User: Which surface does this minibinder cover on its target, a glutathione-specific gamma-glutamylcyclotransferase from Alphaproteobacteria?

Target sequence: MNGPNRLNIREPVGFWFFGYGSLMWDPPFSAAESHRAKIYGYHRSFCVSSETYSGTPDNPGLSLGLGKGGSCTGIAFRISETGRSTAIREIEAREMDDNPIYICRRVKLHLTDRRVDGYTLVVNRADRIFAGSLSFEETARRIATCHGDRGHNIDYLSKTVSHLDEMDIPEGHLHLLLHRANAIRGTG

Starting binder: MKKKKKKGFSKKELKEILREILPDIMIALIKEFEKKAKKLGDEEADELQELMQEMTQYLYKIIKKI

Computed backbone of the complex, before any changes:
Amino acid sequence: MNGPNRLNIREPVGFWFFGYGSLMWDPPFSAAESHRAKIYGYHRSFCVSSETYSGTPDNPGLSLGLGKGGSCTGIAFRISETGRSTAIREIEAREMDDNPIYICRRVKLHLTDRRVDGYTLVVNRADRIFAGSLSFEETARRIATCHGDRGHNIDYLSKTVSHLDEMDIPEGHLHLLLHRANAIRGTG
Amino acid sequence: MKKKKKKGFSKKELKEILREILPDIMIALIKEFEKKAKKLGDEEADELQELMQEMTQYLYKIIKKI
């Protein structure tokens, strides 16, 4: 019915793009620059249902998105003019073609010494796979118990936490979520 | 004049107990904040999210240091 969402980058030349999940450690594009950066008004959250990779249609797991409110530290990538078309295709193919919940939003990226305008992917809260209304406990329970084509949902959370720690972007909330998910699995 | 003393915890043992207890305490706080947040408007809920992020980050930094 509807086609996949598009980035619709306004700049006809290079642009900045903010990664907050796997793009930070496994980007599908070559960036001219990458910098630690912070955005405001959004937070990193396991707020998207995963019906194939980390769960099934009957027992969906959870994956990352940007929920409204708070702040998020991640990586700002500068995409050069020569890399523009390729980067747009790669981001759309990897993140948007199969996941209509992700929509592109223009955001202010706070780098160490300056602010730049850029883009990131936020979640459409009206999409059927939006899971941001789950409580902390419900979120932990799905992560603790669900698995899909790419393995157990808790392993995805654990890997995410490990990568963030290695990048010196520790997420206290995700550590608590992993702690609770582990406790749920320990009780059986 | 010596009293029979209870065996106390070493500093190392006390730190281990805190590392085990503090995450559970913070999770309990999160659950209580979620109950309150259900009664909030969008702007208040966004502000609570910011506070919860700050609190969980601060607590985790303490846990790492002990």
């Amino acid at each position: 019915m509807n086609g996949p969402n598009r980035l619709n980058i306004r700049e006809p030349v290079g642009f900045w793009f903010f990664g907050y999940g796997s793009l930070m450690w496994d980007p599908p594009f070559s960036a001219a620059e990458s910098h630690r950066a912070k955005i405001y008004g959004y937070h990193r959250s396991f707020c998207v249902s995963s019906e194939t990779y980390s769960g099934t249609p009957d027992n969906p797991g959870l994956s990352l998105g940007l929920g409204k409110g708070g702040s998020c530290t991640g990586i700002a990538f500068r995409i050069s003019e020569t890399g523009r078309s390729t980067a747009i295709r790669e981001i759309e193919a990897r993140e948007m073609d199969d996941n209509p919940i992700y929509i592109c939003r223009r955001v202010k990226l706070h780098l160490t010494d300056r602010r730049v305008d850029g883009y990131t992917l936020v979640v459409n809260r009206a999409d059927r796979i939006f899971a941001g209304s789950l409580s902390f406990e419900e979120t932990a329970r799905r992560i603790a118990t669900c698995h899909g084509d790419r393995g157990h949902n808790i392993d995805y959370l654990s890997k995410t936490v490990s990568h963030l720690d290695e990048m010196d972007i520790p997420e206290g909330h995700l550590h608590l979520l992993l702690h609770r998910a582990n406790a749920i699995r320990g009780t059986g | 004049m010596k009293k029979k003393k209870k065996k106390g915890f070493s500093k190392k043992e006390l730190k281990e107990i805190l590392r085990e207890i503090l995450p559970d305490i913070m999770i309990a706080l999160i659950k209580e904040f979620e109950k309150k947040a259900k009664k909030l408007g969008d702007e208040e809920a966004d502000e609570l999210q910011e506070l919860m992020q700050e609190m969980t980050q601060y607590l985790y930094k303490i846990i790492k240091k002990i």

Advisor: It covers two neighbouring patches. The binder's first helix lies against the target's helical residues Phe136, Glu137, Leu176 and His179. Its second helix runs from the strand residues His43 and Lys68 to Ser71 across to Pro170, Gly172 and His175. All structures and binding outcomes here are computational predictions, and none has been measured.

User: What does the first step, D24E with Y60T, do?

Advisor: The pair is predicted to leave binding about the same, so the starting binder remains the best design so far. Glu24, though longer than aspartate, keeps the hydrogen bond to the target's His179. Thr60 still touches the target's His175, but lacks the tyrosine's hydrogen bond to it and its packing against Gly172.

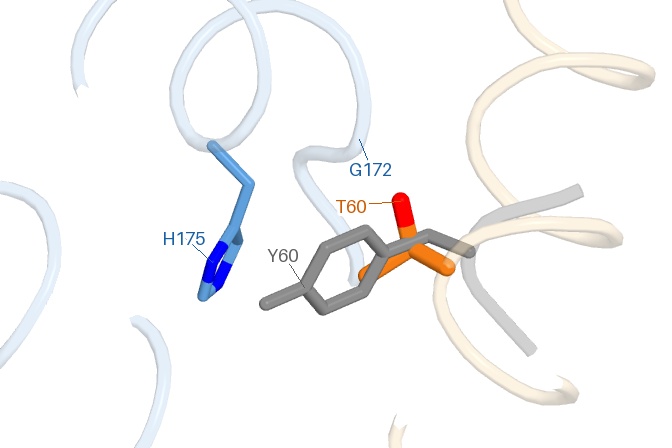
Y60T beside the target's Gly172 and His175, with the old side chain gray, the new one orange and target residues blue. Throughout, dashed lines are the polar contacts of just the one model drawn; the text goes by what most predictions agree on, which may be fewer bonds.

User: What about P23M?

Advisor: No real change in binding is expected, and it is not kept. In the first helix, Pro23 rests against the target's His179. The longer, flexible methionine also reaches Leu176, but that added nonpolar contact brings no clear benefit here.

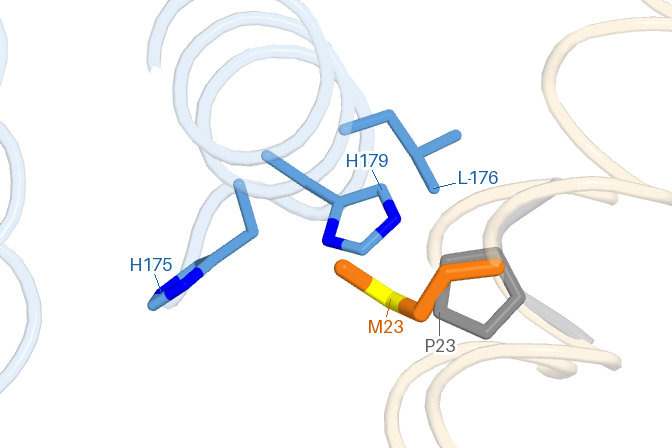
P23M with the target's His175, Leu176 and His179.

User: And I30V?

Advisor: Predicted binding holds level, so the starting design stays. Valine is one carbon smaller than isoleucine and still meets the target's Phe136 from the first helix, which suggests that this contact does not need the extra carbon.

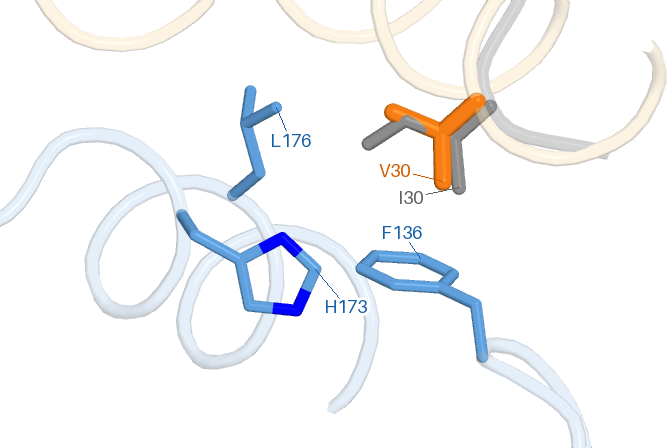
I30V with the target's Phe136, His173 and Leu176.

User: How does P23L with E34D fare?

Advisor: This version is expected to be a weaker binder and is set aside. Leu23 touches the target's His179 as proline does, but the binder's neighbouring Asp24 loses its hydrogen bond to that histidine. The shorter Asp34 keeps the hydrogen bond to the backbone of the target's Phe136 while giving up glutamate's packing against Ser135 and Phe136. Either substitution could be responsible.

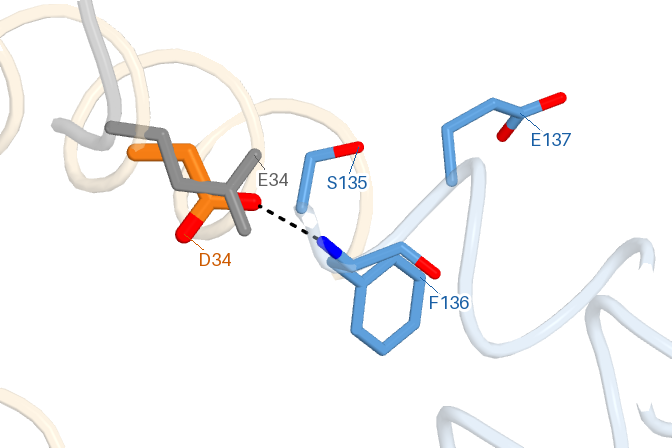
E34D with the target's Ser135, Phe136 and Glu137.

User: What happens with D46Y?

Advisor: It makes little predicted difference and is not adopted. Asp46, in the second helix, forms a salt bridge with the target's Lys68 and touches Gly69. Tyrosine lies against both residues, so its packing may make up for the lost charge pairing.

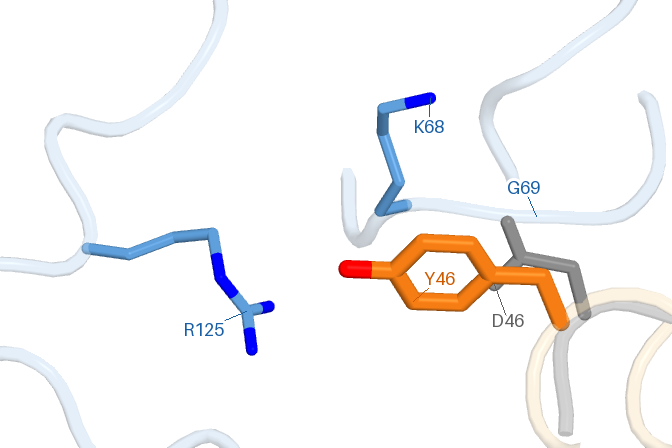
D46Y with the target's Lys68, Gly69 and Arg125.

User: What about E34K together with Q49W?

Advisor: The pair is predicted to weaken binding greatly and is dropped. Lys34 makes no stable contact, whereas glutamate packs against the target's Ser135 and Phe136 and hydrogen-bonds to the Phe136 backbone. Trp49 keeps glutamine's contacts with the target's His43 and Gly69 and adds Gly70. Along the binder's first helix, Asp24 also loses its bond to His179, Ile30 its contact with Phe136, and Lys31 its salt bridge with Glu137. That helix seems to loosen, though this step cannot separate the two substitutions.

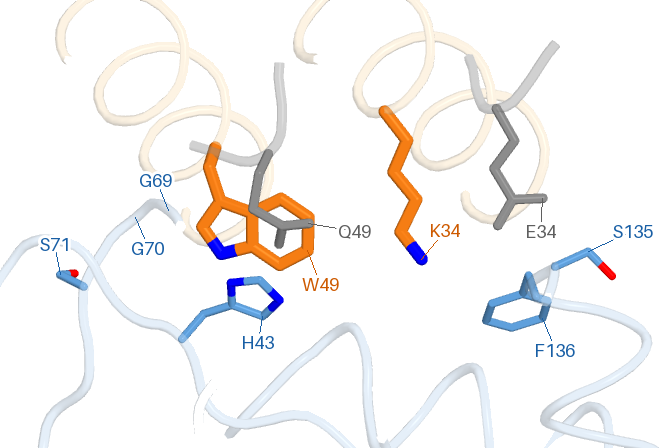
Q49W and E34K with the target's His43, Gly69, Gly70, Ser71, Ser135 and Phe136.

User: And I30M with Q53L?

Advisor: Binding is expected to be much the same, and neither is kept. Met30 maintains the contact with the target's Phe136. In the second helix, Leu53 cannot make glutamine's hydrogen bond to the backbone of the target's Ser71 and instead leans on His43 and His173. The binder's Thr56 gains contact with His173 while its Gln49 leaves His43, so gains and losses may balance.

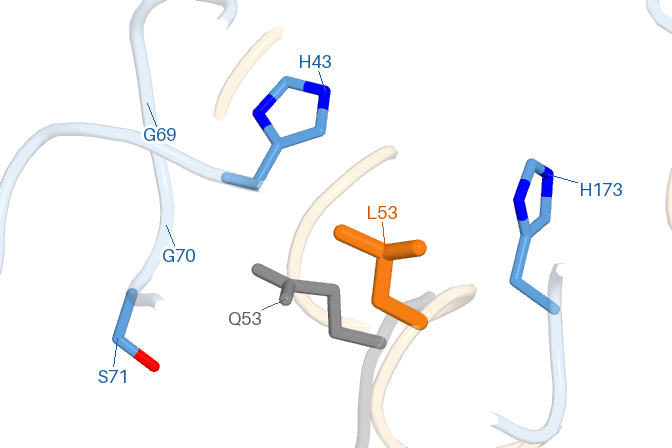
Q53L with the target's His43, Gly69, Gly70, Ser71 and His173.

User: What does Q57N do?

Advisor: It is predicted to strengthen binding, and this becomes the best design so far. Gln57, in the second helix, hydrogen-bonds to the backbone of the target's Pro170 and Gly172. Asparagine keeps the Gly172 bond and packs against Pro170, while the binder's Asp46 gains a bond to the Gly70 backbone. The shorter amide may fit this turn of the target more snugly, although similar new contacts appear in the first step without a benefit.

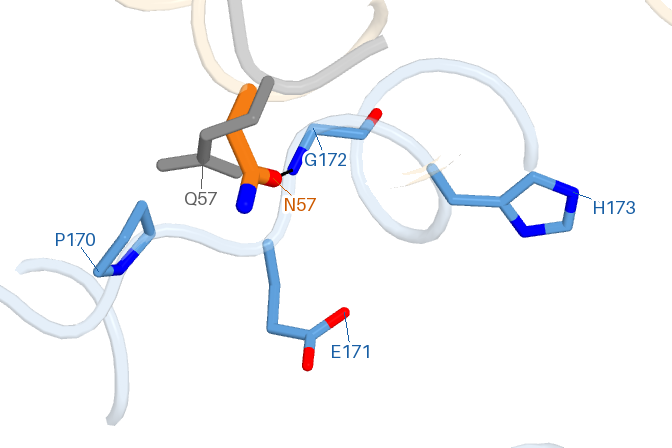
Q57N with the target's Pro170, Glu171, Gly172 and His173.

User: With Asn57 in place, what about I27V and E50D?

Advisor: Together they are predicted to weaken binding, so both are discarded. Ile27, in the first helix, bridges the target's Phe136 and Leu176; valine keeps Phe136 and touches Arg180 but loses Leu176. In the best design so far, Glu50 hydrogen-bonds to the side chain and backbone of the target's Ser71, whereas Asp50 only grazes Gly70 and Ser71. Both side chains lose reach, and either could matter.

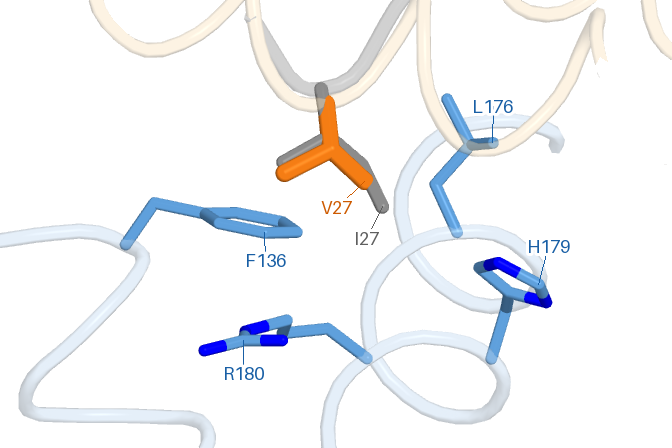
I27V with the target's Phe136, Leu176, His179 and Arg180.

User: How does I27L do by itself?

Advisor: The result is expected to be a weaker binder, so Ile27 stays. Leucine still touches the target's Phe136 and Leu176 and adds Arg180. However, the binder's Lys31 loses its salt bridge with Glu137, and its Thr56 loses contact with Leu176. Leucine has the same size as isoleucine but branches farther from the backbone, which may disturb how the helices sit.

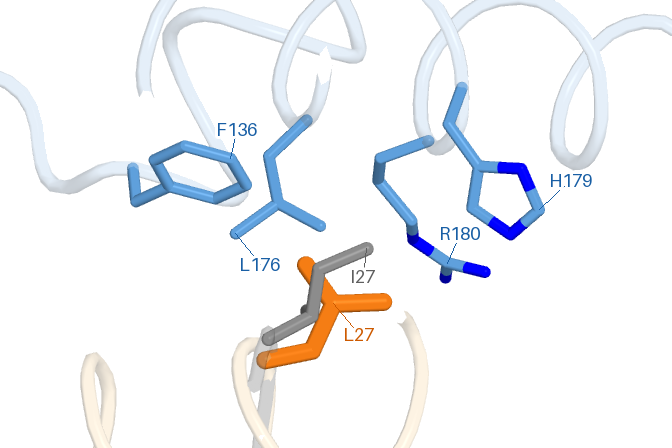
I27L with the target's Phe136, Leu176, His179 and Arg180.

User: What if P23M and I30V are combined?

Advisor: The combination is expected to be a stronger binder, and both join Asn57 in the best design so far. Met23 extends beyond proline's contact with the target's His179 to His175 and Leu176. Val30 keeps the target's Phe136 and adds His173. A longer side chain at one spot and a smaller one at another may let the first helix settle better. Neither helps alone in the starting design, so the gain may depend on their pairing, on Asn57, or on both.

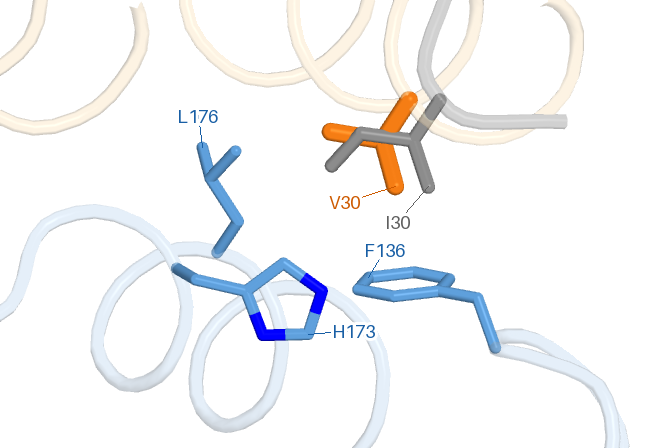
I30V with the target's Phe136, His173 and Leu176.

User: On that background, what about I27L with E50D?

Advisor: Weaker binding is predicted, and the pair is not retained. Ile27 now touches the target's Phe136, Leu176, His179 and Arg180, while leucine keeps only Phe136 and Leu176. Asp50 still hydrogen-bonds to the target's Ser71 side chain but loses its backbone and Gly70. The binder's Asp24 also loses its bond to His179. The earlier result for I27L makes leucine a likely contributor, but aspartate's share is unknown.

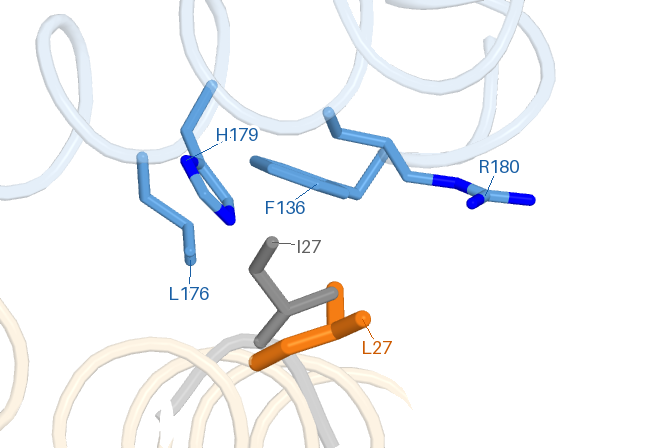
I27L with the target's Phe136, Leu176, His179 and Arg180.

User: What does T56V change?

Advisor: Predicted binding is essentially unchanged, and Thr56 stays. Valine has nearly the same shape, with a methyl in place of the hydroxyl, and meets the same target residues, Gly172 and Leu176. Shape seems to matter more than polarity at this second-helix position.

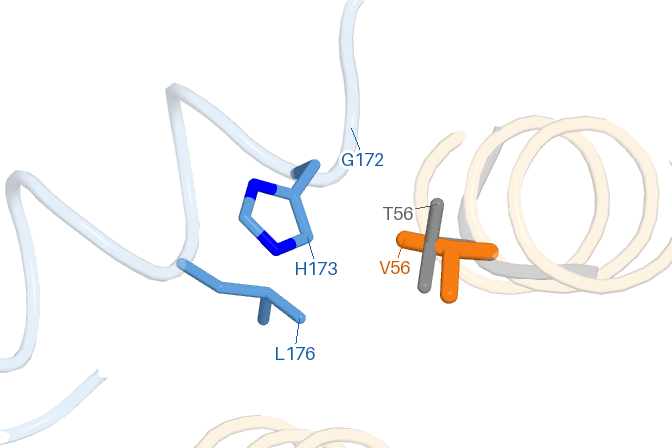
T56V with the target's Gly172, His173 and Leu176.

User: And E34K on its own?

Advisor: This substitution is predicted to weaken binding, so Glu34 is retained. Glutamate lies against the target's Ser135 and Phe136 and hydrogen-bonds to the Phe136 backbone, while lysine only brushes Leu134 and Phe136. A carboxylate can accept a hydrogen bond from a backbone NH near the start of a helix, and lysine's positive tip cannot, which plausibly explains the loss.

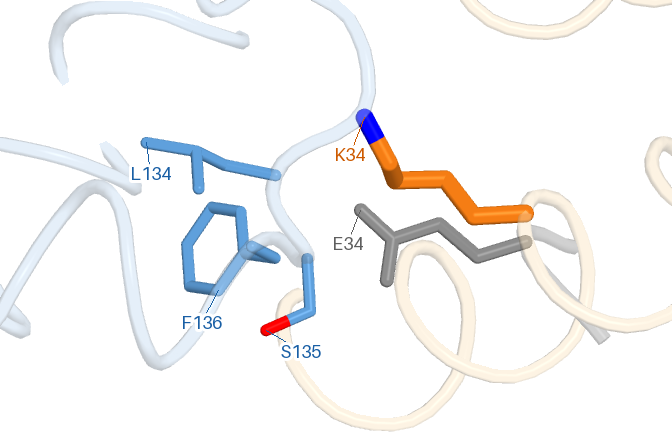
E34K with the target's Leu134, Ser135 and Phe136.

User: How about M26L?

Advisor: It is expected to bind about as well and is not carried forward. Either nonpolar side chain reaches the target's Leu176 from the first helix. The binder's Thr56 loses its contact with Gly172 at no apparent cost.

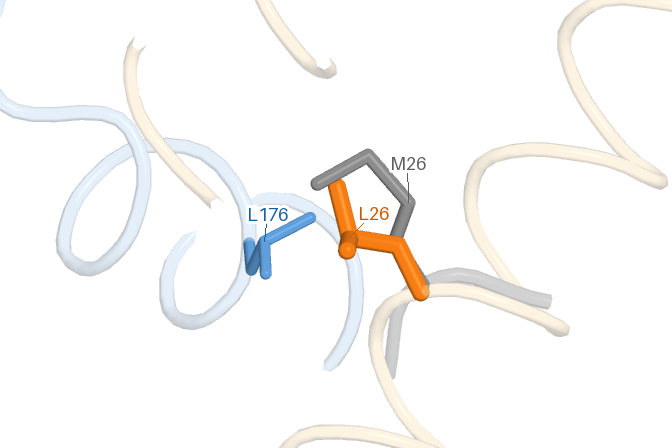
M26L with the target's Leu176.

User: What does E20Y do?

Advisor: The prediction shows no clear shift in binding, so Glu20 stays. Both glutamate and tyrosine rest against the target's His179 from the first helix, suggesting that this contact has no particular need for a charge or a ring.

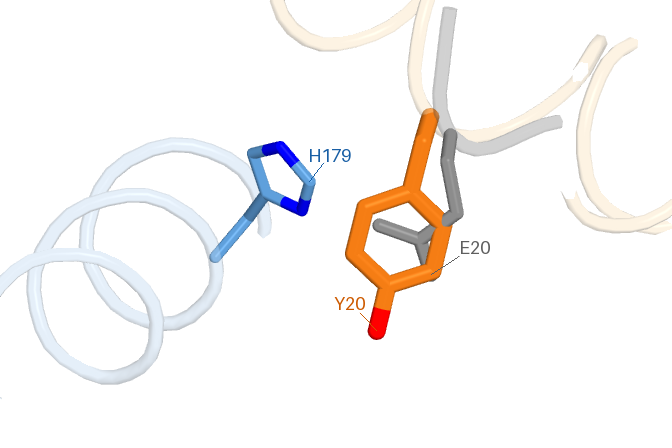
E20Y with the target's His179.

User: And E50R?

Advisor: Binding is predicted to stay comparable, and Glu50 is kept. Arginine maintains the contact with the target's Gly70 but loses glutamate's hydrogen bonds to Ser71. Those bonds appear dispensable, though the contacts do not show what, if anything, replaces them.

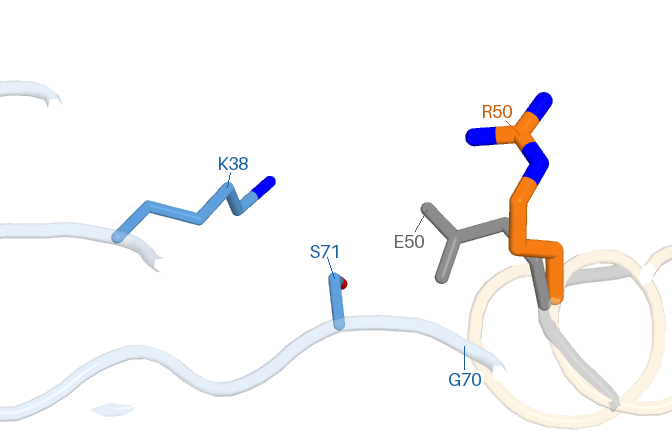
E50R with the target's Lys38, Gly70 and Ser71.

User: Which design comes out best overall?

Advisor: The one carrying P23M, I30V and Q57N. It is expected to be a much stronger binder than the starting design, and its interface is modelled with confidence.

Final binder: MKKKKKKGFSKKELKEILREILMDIMIALVKEFEKKAKKLGDEEADELQELMQEMTNYLYKIIKKI

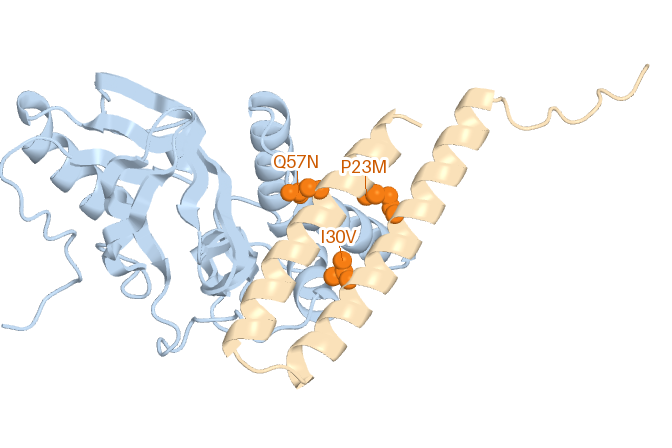
The whole final complex, with the target pale blue, the binder pale orange and the side chains that differ from the start as orange spheres.

User: So what does this target want from a binder?

Advisor: The predictions favor a nonpolar first-helix face over the target's Phe136, Leu176 and nearby histidines. That means isoleucine at binder position 27, with a long Met23 paired with a small Val30. Around this face, they favor Glu34 against the target's Phe136 backbone. The best design also keeps the binder's Asp24 bonded to His179 and its Lys31 paired with Glu137, though neither is tested alone.

On the second helix, the predictions favor the short amide of Asn57 against the target's Pro170 and Gly172. Binder positions 20, 26, 46, 50 and 56 each tolerate the substitution tried there in isolation, as do 24, 53 and 60 within pairs.

The clearest things to avoid are leucine at 27 and lysine at 34, each predicted to weaken binding alone. Leu23, Val27, Asp34, Trp49 and Asp50 appear only in pairs predicted to bind more weakly, so they call for caution without being individually to blame.